# Mutating a minibinder against a bacterial lyase family protein

The target was a bacterial lyase family protein, possibly a single domain of it.

Target sequence: QTFRAVENFDISHDRLKDFPRFVRALARVKKAAAMANHELGLLDKNIQDAIIKACDKILEGGYYDQFVVDMIQGGAGTSTNMNANEVIANIGLELMGHKKGEYQYLHPNDHVNLSQSTNDAYPTALHLALHDYLSDLAKAMEHLKKAYERKAEEFKDVLKMGRIQLKDAVPMTLG

Starting binder: SREERIARAIRRAIESAADAIMRFLRSSLRALSGGGGSDEEEEEDEEILDEVEEALRKFARFLYPVIATLALQALRSQ

Predicted starting complex, target first:
Amino acid sequence: QTFRAVENFDISHDRLKDFPRFVRALARVKKAAAMANHELGLLDKNIQDAIIKACDKILEGGYYDQFVVDMIQGGAGTSTNMNANEVIANIGLELMGHKKGEYQYLHPNDHVNLSQSTNDAYPTALHLALHDYLSDLAKAMEHLKKAYERKAEEFKDVLKMGRIQLKDAVPMTLG
Amino acid sequence: SREERIARAIRRAIESAADAIMRFLRSSLRALSGGGGSDEEEEEDEEILDEVEEALRKFARFLYPVIATLALQALRSQ
């Protein structure tokens, strides 16, 4: 359940689950926070372990369908952060042998969100996801750049035919 | 609402930019081919262009709600 300040965008049905890189980024941030909180003595090991395992299930490609909040946020990412906290807590509860919602054993706010001021997780996850989506684009652009380079080299070979003693046959690189 | 109009304008701007980028990339790569390439080379070029477009559209699709959220937050802080 999530409350949003902006609703009724007729043209937007983009939910968190539609953006795997962002869902993964949220899981990465929450995993790192659990590890840091335990290292600092603020979080029991059994709770840290449950959070880590829950995040790993998400990173393995599971539970994306439970990230249902709209991508357009009316607040500072509070709804997105709460969605991640709740999904992770409930996965961790299941792994501990408890039922969903038994937050006395693993709590979305008190444990998953521990030491995180309002929306620290959201901007961090956002930057990680932007980096990953941009990296995908950069890889595709690198492939395209090589295609341009091949075509430019072929053009140089055509120009060389006018100055080489080879026949009028289709040019070949003399490399 | 004002917010909805702003969000739609942002979406249109991002989509128009992606459209323009892809039109340029497709026409420029094809122009360098000179029309003399093999069917296999033309297929590879189109696959590369499709790969770029897919990545660009995914990035643009993610970018839209991010920019819209920031713009709405900036308006409310005024």

Every structure and binding outcome here was computed, not measured.

## Helix 1 and the middle of helix 2

In simulations, the L32F, R76K variant was predicted to bind as favorably as the starting design, which remained the template, the best design so far. On helix 1, F32 lay against the target's Y148 and K151, as leucine had. On helix 2, K76 kept arginine's hydrogen bond to the target's G74 backbone.

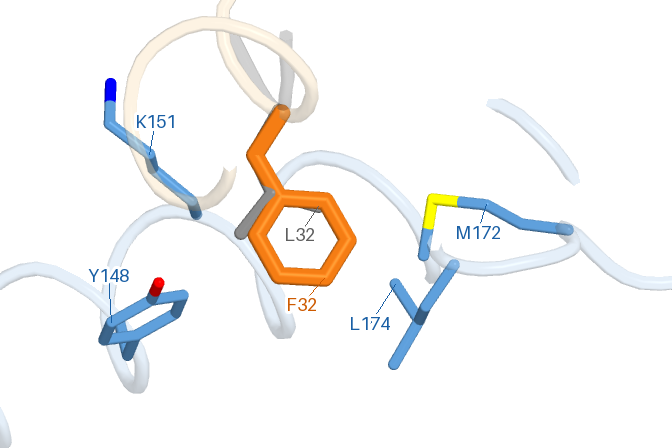
L32F near target Y148 and K151, with the old side chain gray, the new one orange and target residues blue. The close-ups each come from a single predicted structure, whose polar contacts are dashed; a bond that most other predictions lack is treated as absent in the text.

For predicted binding, S28N with F62R was severely detrimental. No reliable complex emerged. S28 had hydrogen-bonded to the target's Y148, while F62, on helix 2, had filled a hydrophobic pocket including target F19, F22, M71 and Y133. Burying a charge there was probably costly, though S28N may have contributed.

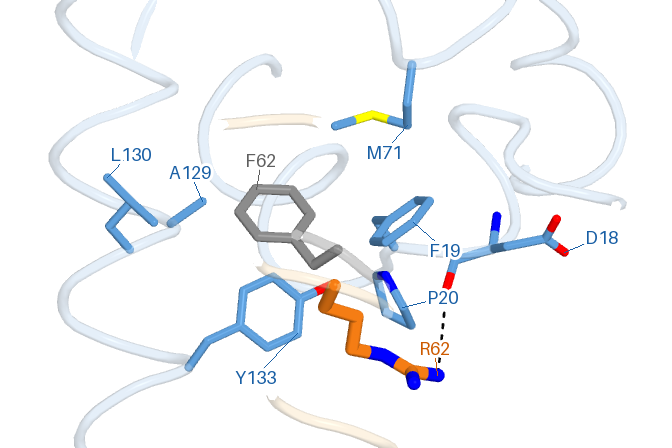
F62R near target F19, M71, L130 and Y133.

The binder with L32M and I48A was expected to bind about as avidly as the template. M32 kept leucine's partners and reached the target's A152. On helix 2, the smaller A48 lost target H143 but still touched L144, which the binder's L49 now also met, perhaps compensating.

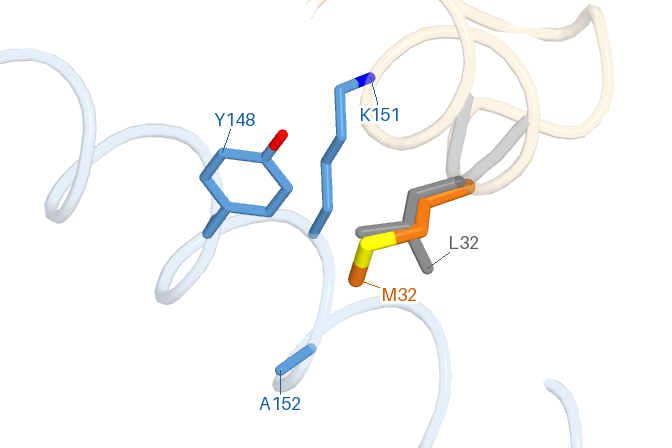
L32M near target Y148, K151 and A152.

With I48Q and R61H, computed binding was on par with the template's. Q48 likewise kept only target L144. H61 traded arginine's salt bridges with target D14 and D18 for a hydrogen bond to D14 and stayed against F19, so those ion pairs seemed replaceable.

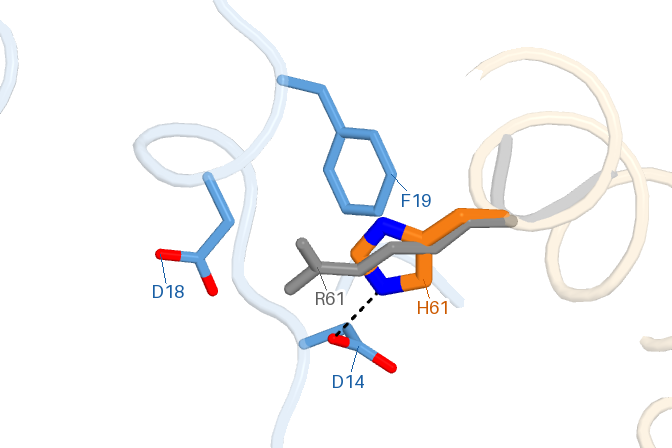
R61H near target D14, D18 and F19.

## The glycine loop and the hydrophobic pocket

Together, F59L and T69D on helix 2 favored predicted binding, and this variant became the template. L59 kept the target's Y133 but lost L134. T69 had hydrogen-bonded to the backbone of target Q73, and D69 bonded to both Q73 and G74. A carboxylate suits the exposed backbone NH groups of a glycine-rich loop, a plausible explanation, although neither mutation was tested alone.

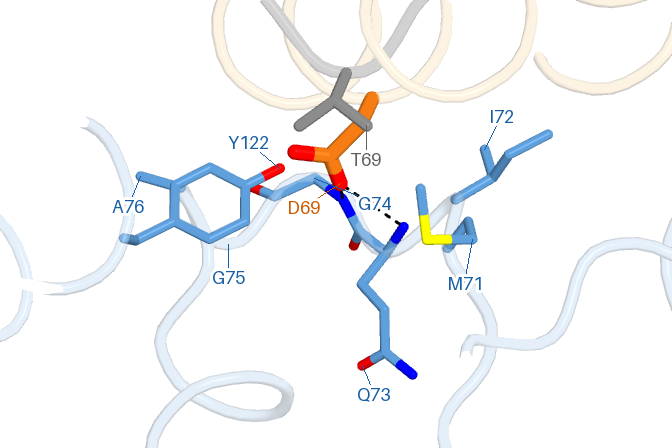
T69D near target Q73, G74, G75 and A76.

L56K with F62L left the binder's modelled hold far looser than the template's. On helix 2, K56 only grazed the target's L137, where leucine had nestled. L62 touched target F19, L130 and Y133 but lost F22, M71, L126 and A129. Both changes removed nonpolar packing, and either could have been responsible.

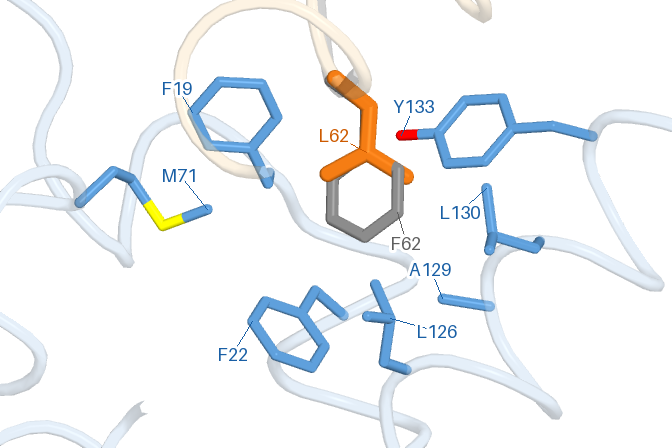
F62L near target F19, F22, M71 and Y133.

## The N-terminus and the helix-to-helix contacts

The E4R, R8D variant was modelled as binding about as favorably as the template. Near the start of helix 1, E4 had rested on the target's I11, whereas R4 just brushed D10. Position 8 had no lasting partner either way, which probably explained why reversing these charges mattered little.

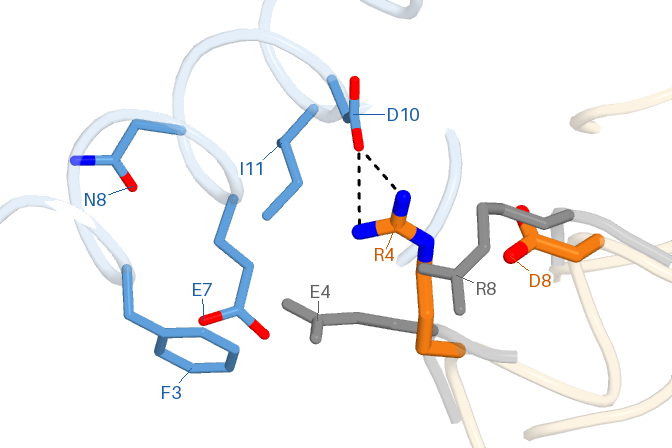
E4R and R8D near target E7, D10 and I11.

I48E with Q73I was predicted to be detrimental to binding. E48 lost target H143 and kept L144, as the tolerated alanine and glutamine had, while the binder's I73 touched target G74 and A76 as before. Those contacts did not explain the decline. A charge beside L144, or a greasy side chain against the loop's polar backbone, may have been unfavorable.

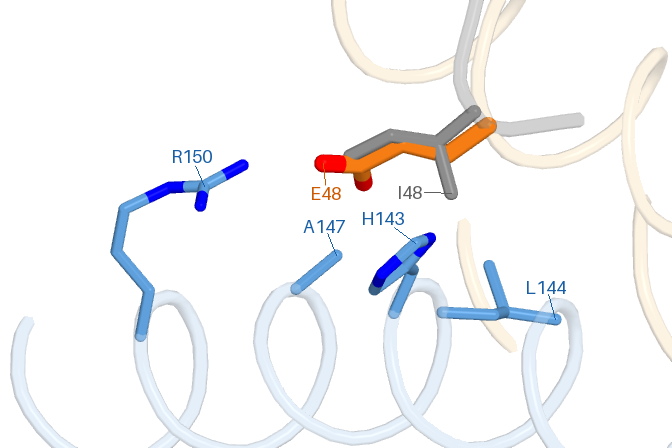
I48E near target H143, L144 and R150.

With R8F and L32G, the binder was expected to bind as avidly as the template. F8, like arginine, found no stable partner. G32 gave up the target's Y148 and scarcely reached K151, so leucine's packing there appeared dispensable, though a new salt bridge from binder D45 to target R150 may have offset the loss.

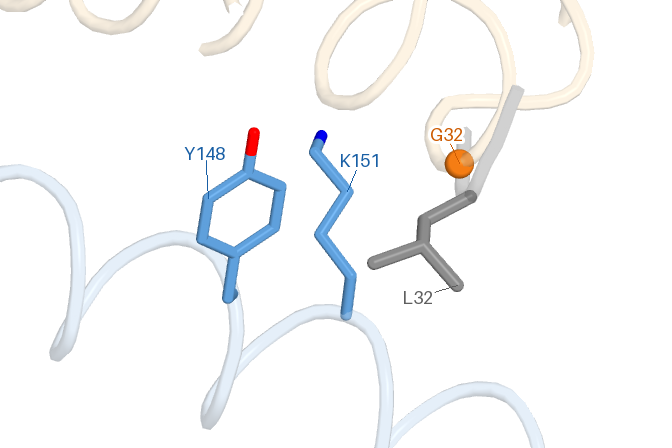
L32G near target Y148 and K151.

For E4K with F62Y, modelled binding matched the template's. K4 lost the target's I11. Y62 filled the pocket much as phenylalanine had and added a hydrogen bond to the target's L126 backbone. Set beside the arginine and leucine variants, this suggested that the pocket preferred an aromatic ring.

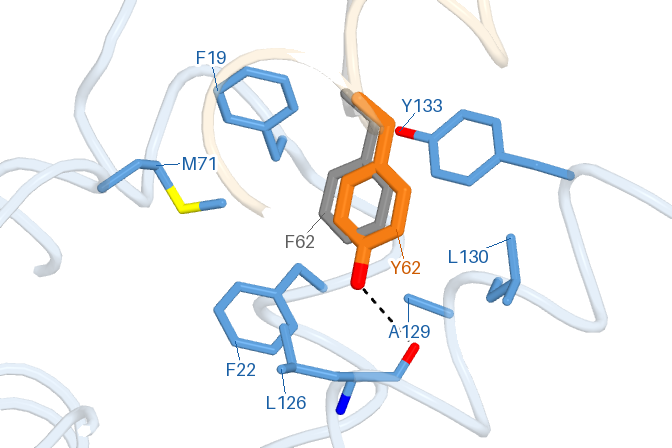
F62Y near target F19, F22, L126 and Y133.

E4N and R11H had a neutral influence on predicted binding. N4 lost glutamate's contact with target I11, and the binder's position 11, also on helix 1, stayed out of steady contact. This end of the helix seemed peripheral.

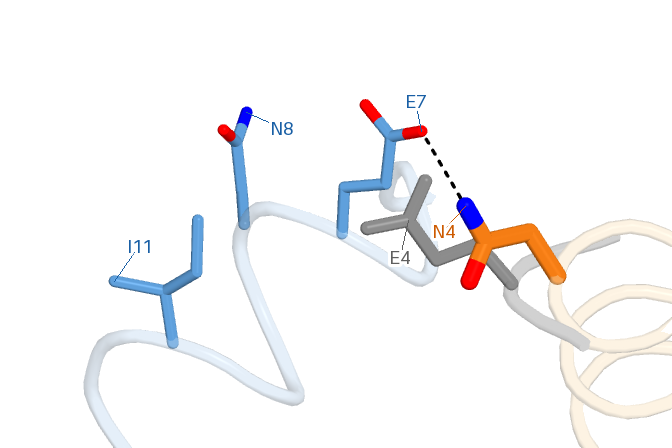
E4N near target E7, N8 and I11.

## Positions 59 and 69 on helix 2

L59F with D69S left the computed hold looser than the template's. F59 regained the target's L134, while S69 hydrogen-bonded to the target's Q73 backbone but not to G74. This nearly recreated the starting design, so it could not separate the roles of the two positions.

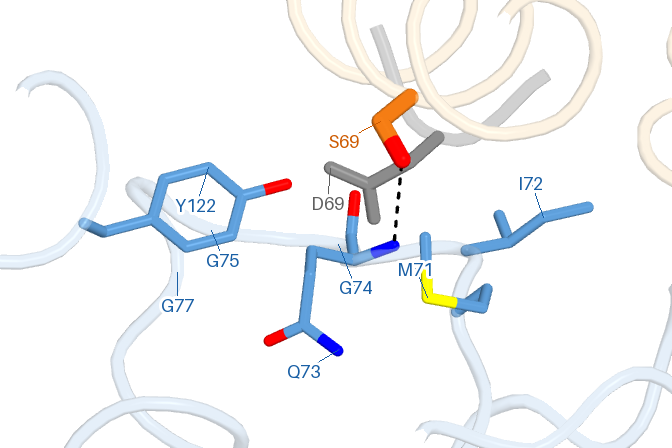
D69S near target Q73, G74 and G75.

In simulations, the L59I, D69I variant was predicted to bind less favorably than the template. I59 added target L134 and L137 to its contact with Y133, but I69, whose side chain cannot hydrogen-bond, merely leaned on target I72. The extra packing apparently did not make up for losing the bonds to the loop.

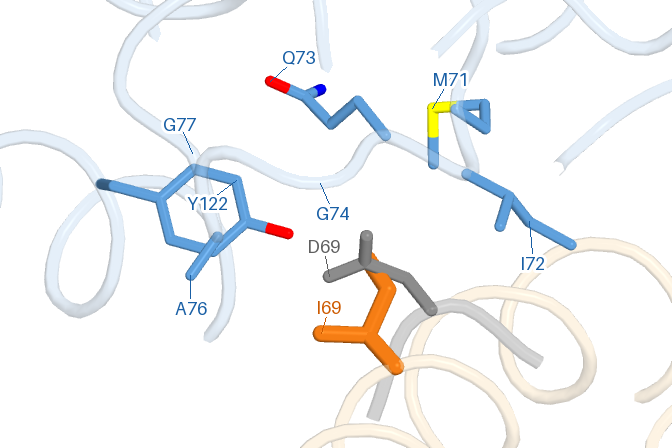
D69I near target I72, Q73 and G74.

For computed binding, L59R with R61A was highly detrimental, and the complex could not be modelled with confidence. L59 had lain against the target's Y133, and R61 had paired with D14 and covered F19. A charge on the nonpolar face was one likely cause, but alanine also removed reach that the tolerated H61 had retained.

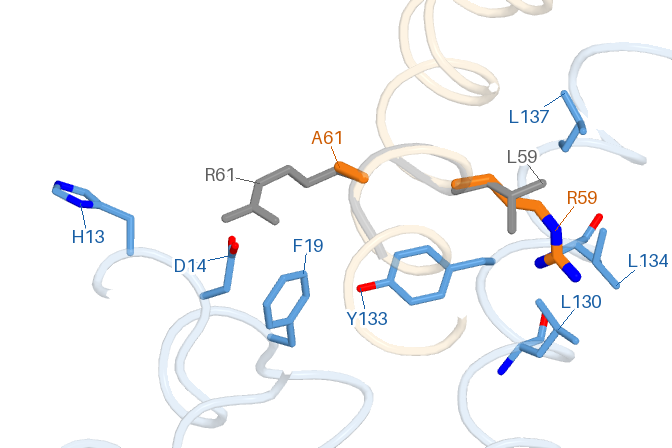
L59R and R61A, laid onto the earlier design's pose, near target D14, F19 and Y133.

## Around the target's K151 and M71

The binder carrying E4D and D45H was expected to bind as avidly as the template. D4 had no steady partner. On helix 2, H45 replaced a salt bridge to the target's K151 with simple packing, and binder L29 lost its contacts with target L144, A147 and K151. Neither loss appeared to matter much.

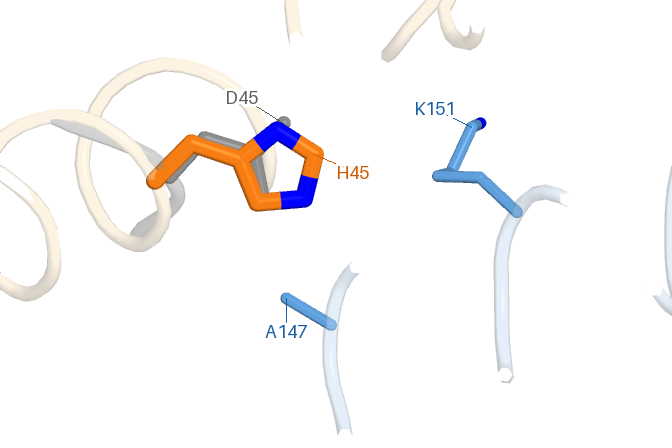
D45H near target A147 and K151.

With L29M and P65A, predicted binding was stronger than the template's, and this variant took its place. On helix 1, M29 kept target Y148 and K151 but lost L144 and A147. A65 kept target F19 and M71 but lost I72, while binder R61 regained its salt bridge to D18. Direct packing thus did not explain the gain. Removing a proline may have let helix 2 settle better, though that mutation was never isolated.

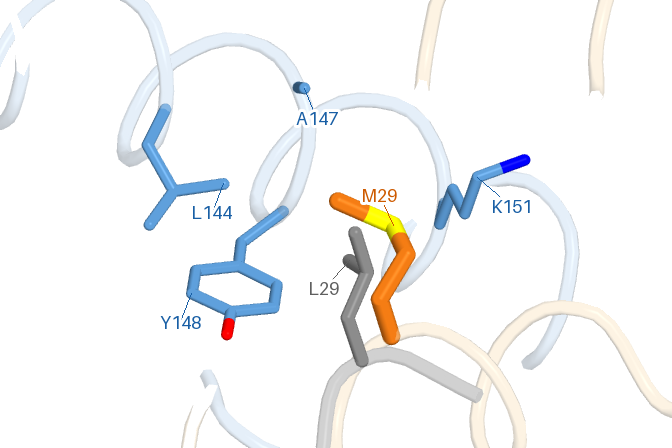
L29M near target L144, A147, Y148 and K151.

E4M and S33G were neutral for predicted binding, and the template stayed. M4 lost the contact that E4 now made with target V6. G33, on helix 1, gave up serine's hydrogen bond to target K151, a bond that was probably worth little.

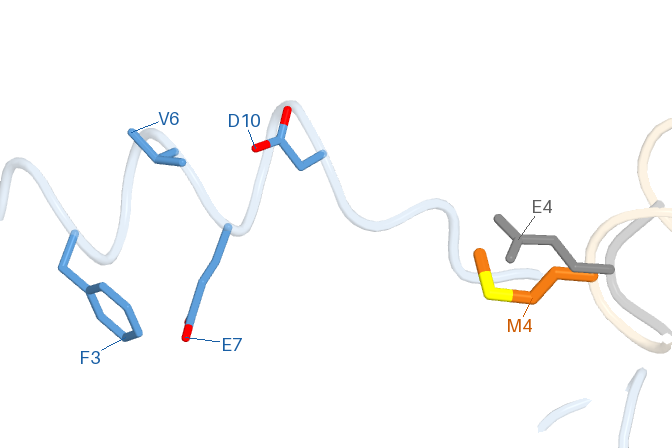
E4M near target F3, V6 and E7.

## What this target wants

The best design overall carried L29M, F59L, P65A and T69D, and its interface was predicted with confidence.

Final binder: SREERIARAIRRAIESAADAIMRFLRSSMRALSGGGGSDEEEEEDEEILDEVEEALRKLARFLYAVIADLALQALRSQ

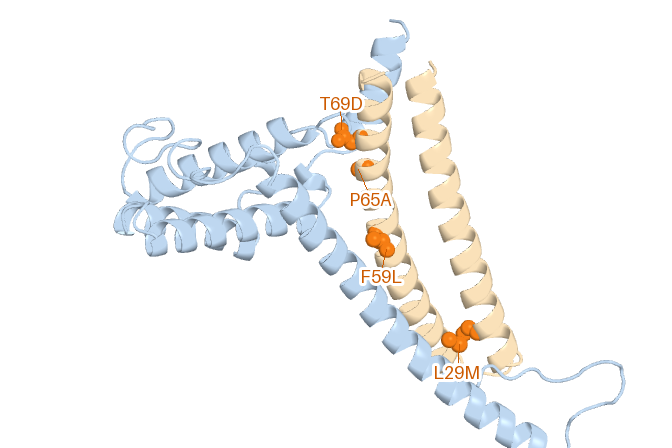
The whole final complex, with the target pale blue, the binder pale orange and side chains that differ from the start as orange spheres.

The predictions favored an interface carried by helix 2, although mutations came in pairs and individual roles remain inferences. Binder position 62 suited phenylalanine or tyrosine in the pocket around target F19, F22, M71 and Y133. Position 69 did best with aspartate, which in the final model hydrogen-bonded to the target backbone from Q73 to A76.

Between and beside these anchors, the models favored leucine at binder positions 56 and 59, facing target L137 and Y133, and arginine or histidine at 61, facing D14. Alanine at 65, paired with methionine at 29, was preferred to proline and leucine. Positions 4, 8, 11, 32, 33 and 45 tolerated every substitution tried.

The predictions argued against positive charges at binder positions 56, 59 and 62, losing the ring at 62, serine or isoleucine in place of D69, and combining E48 with I73.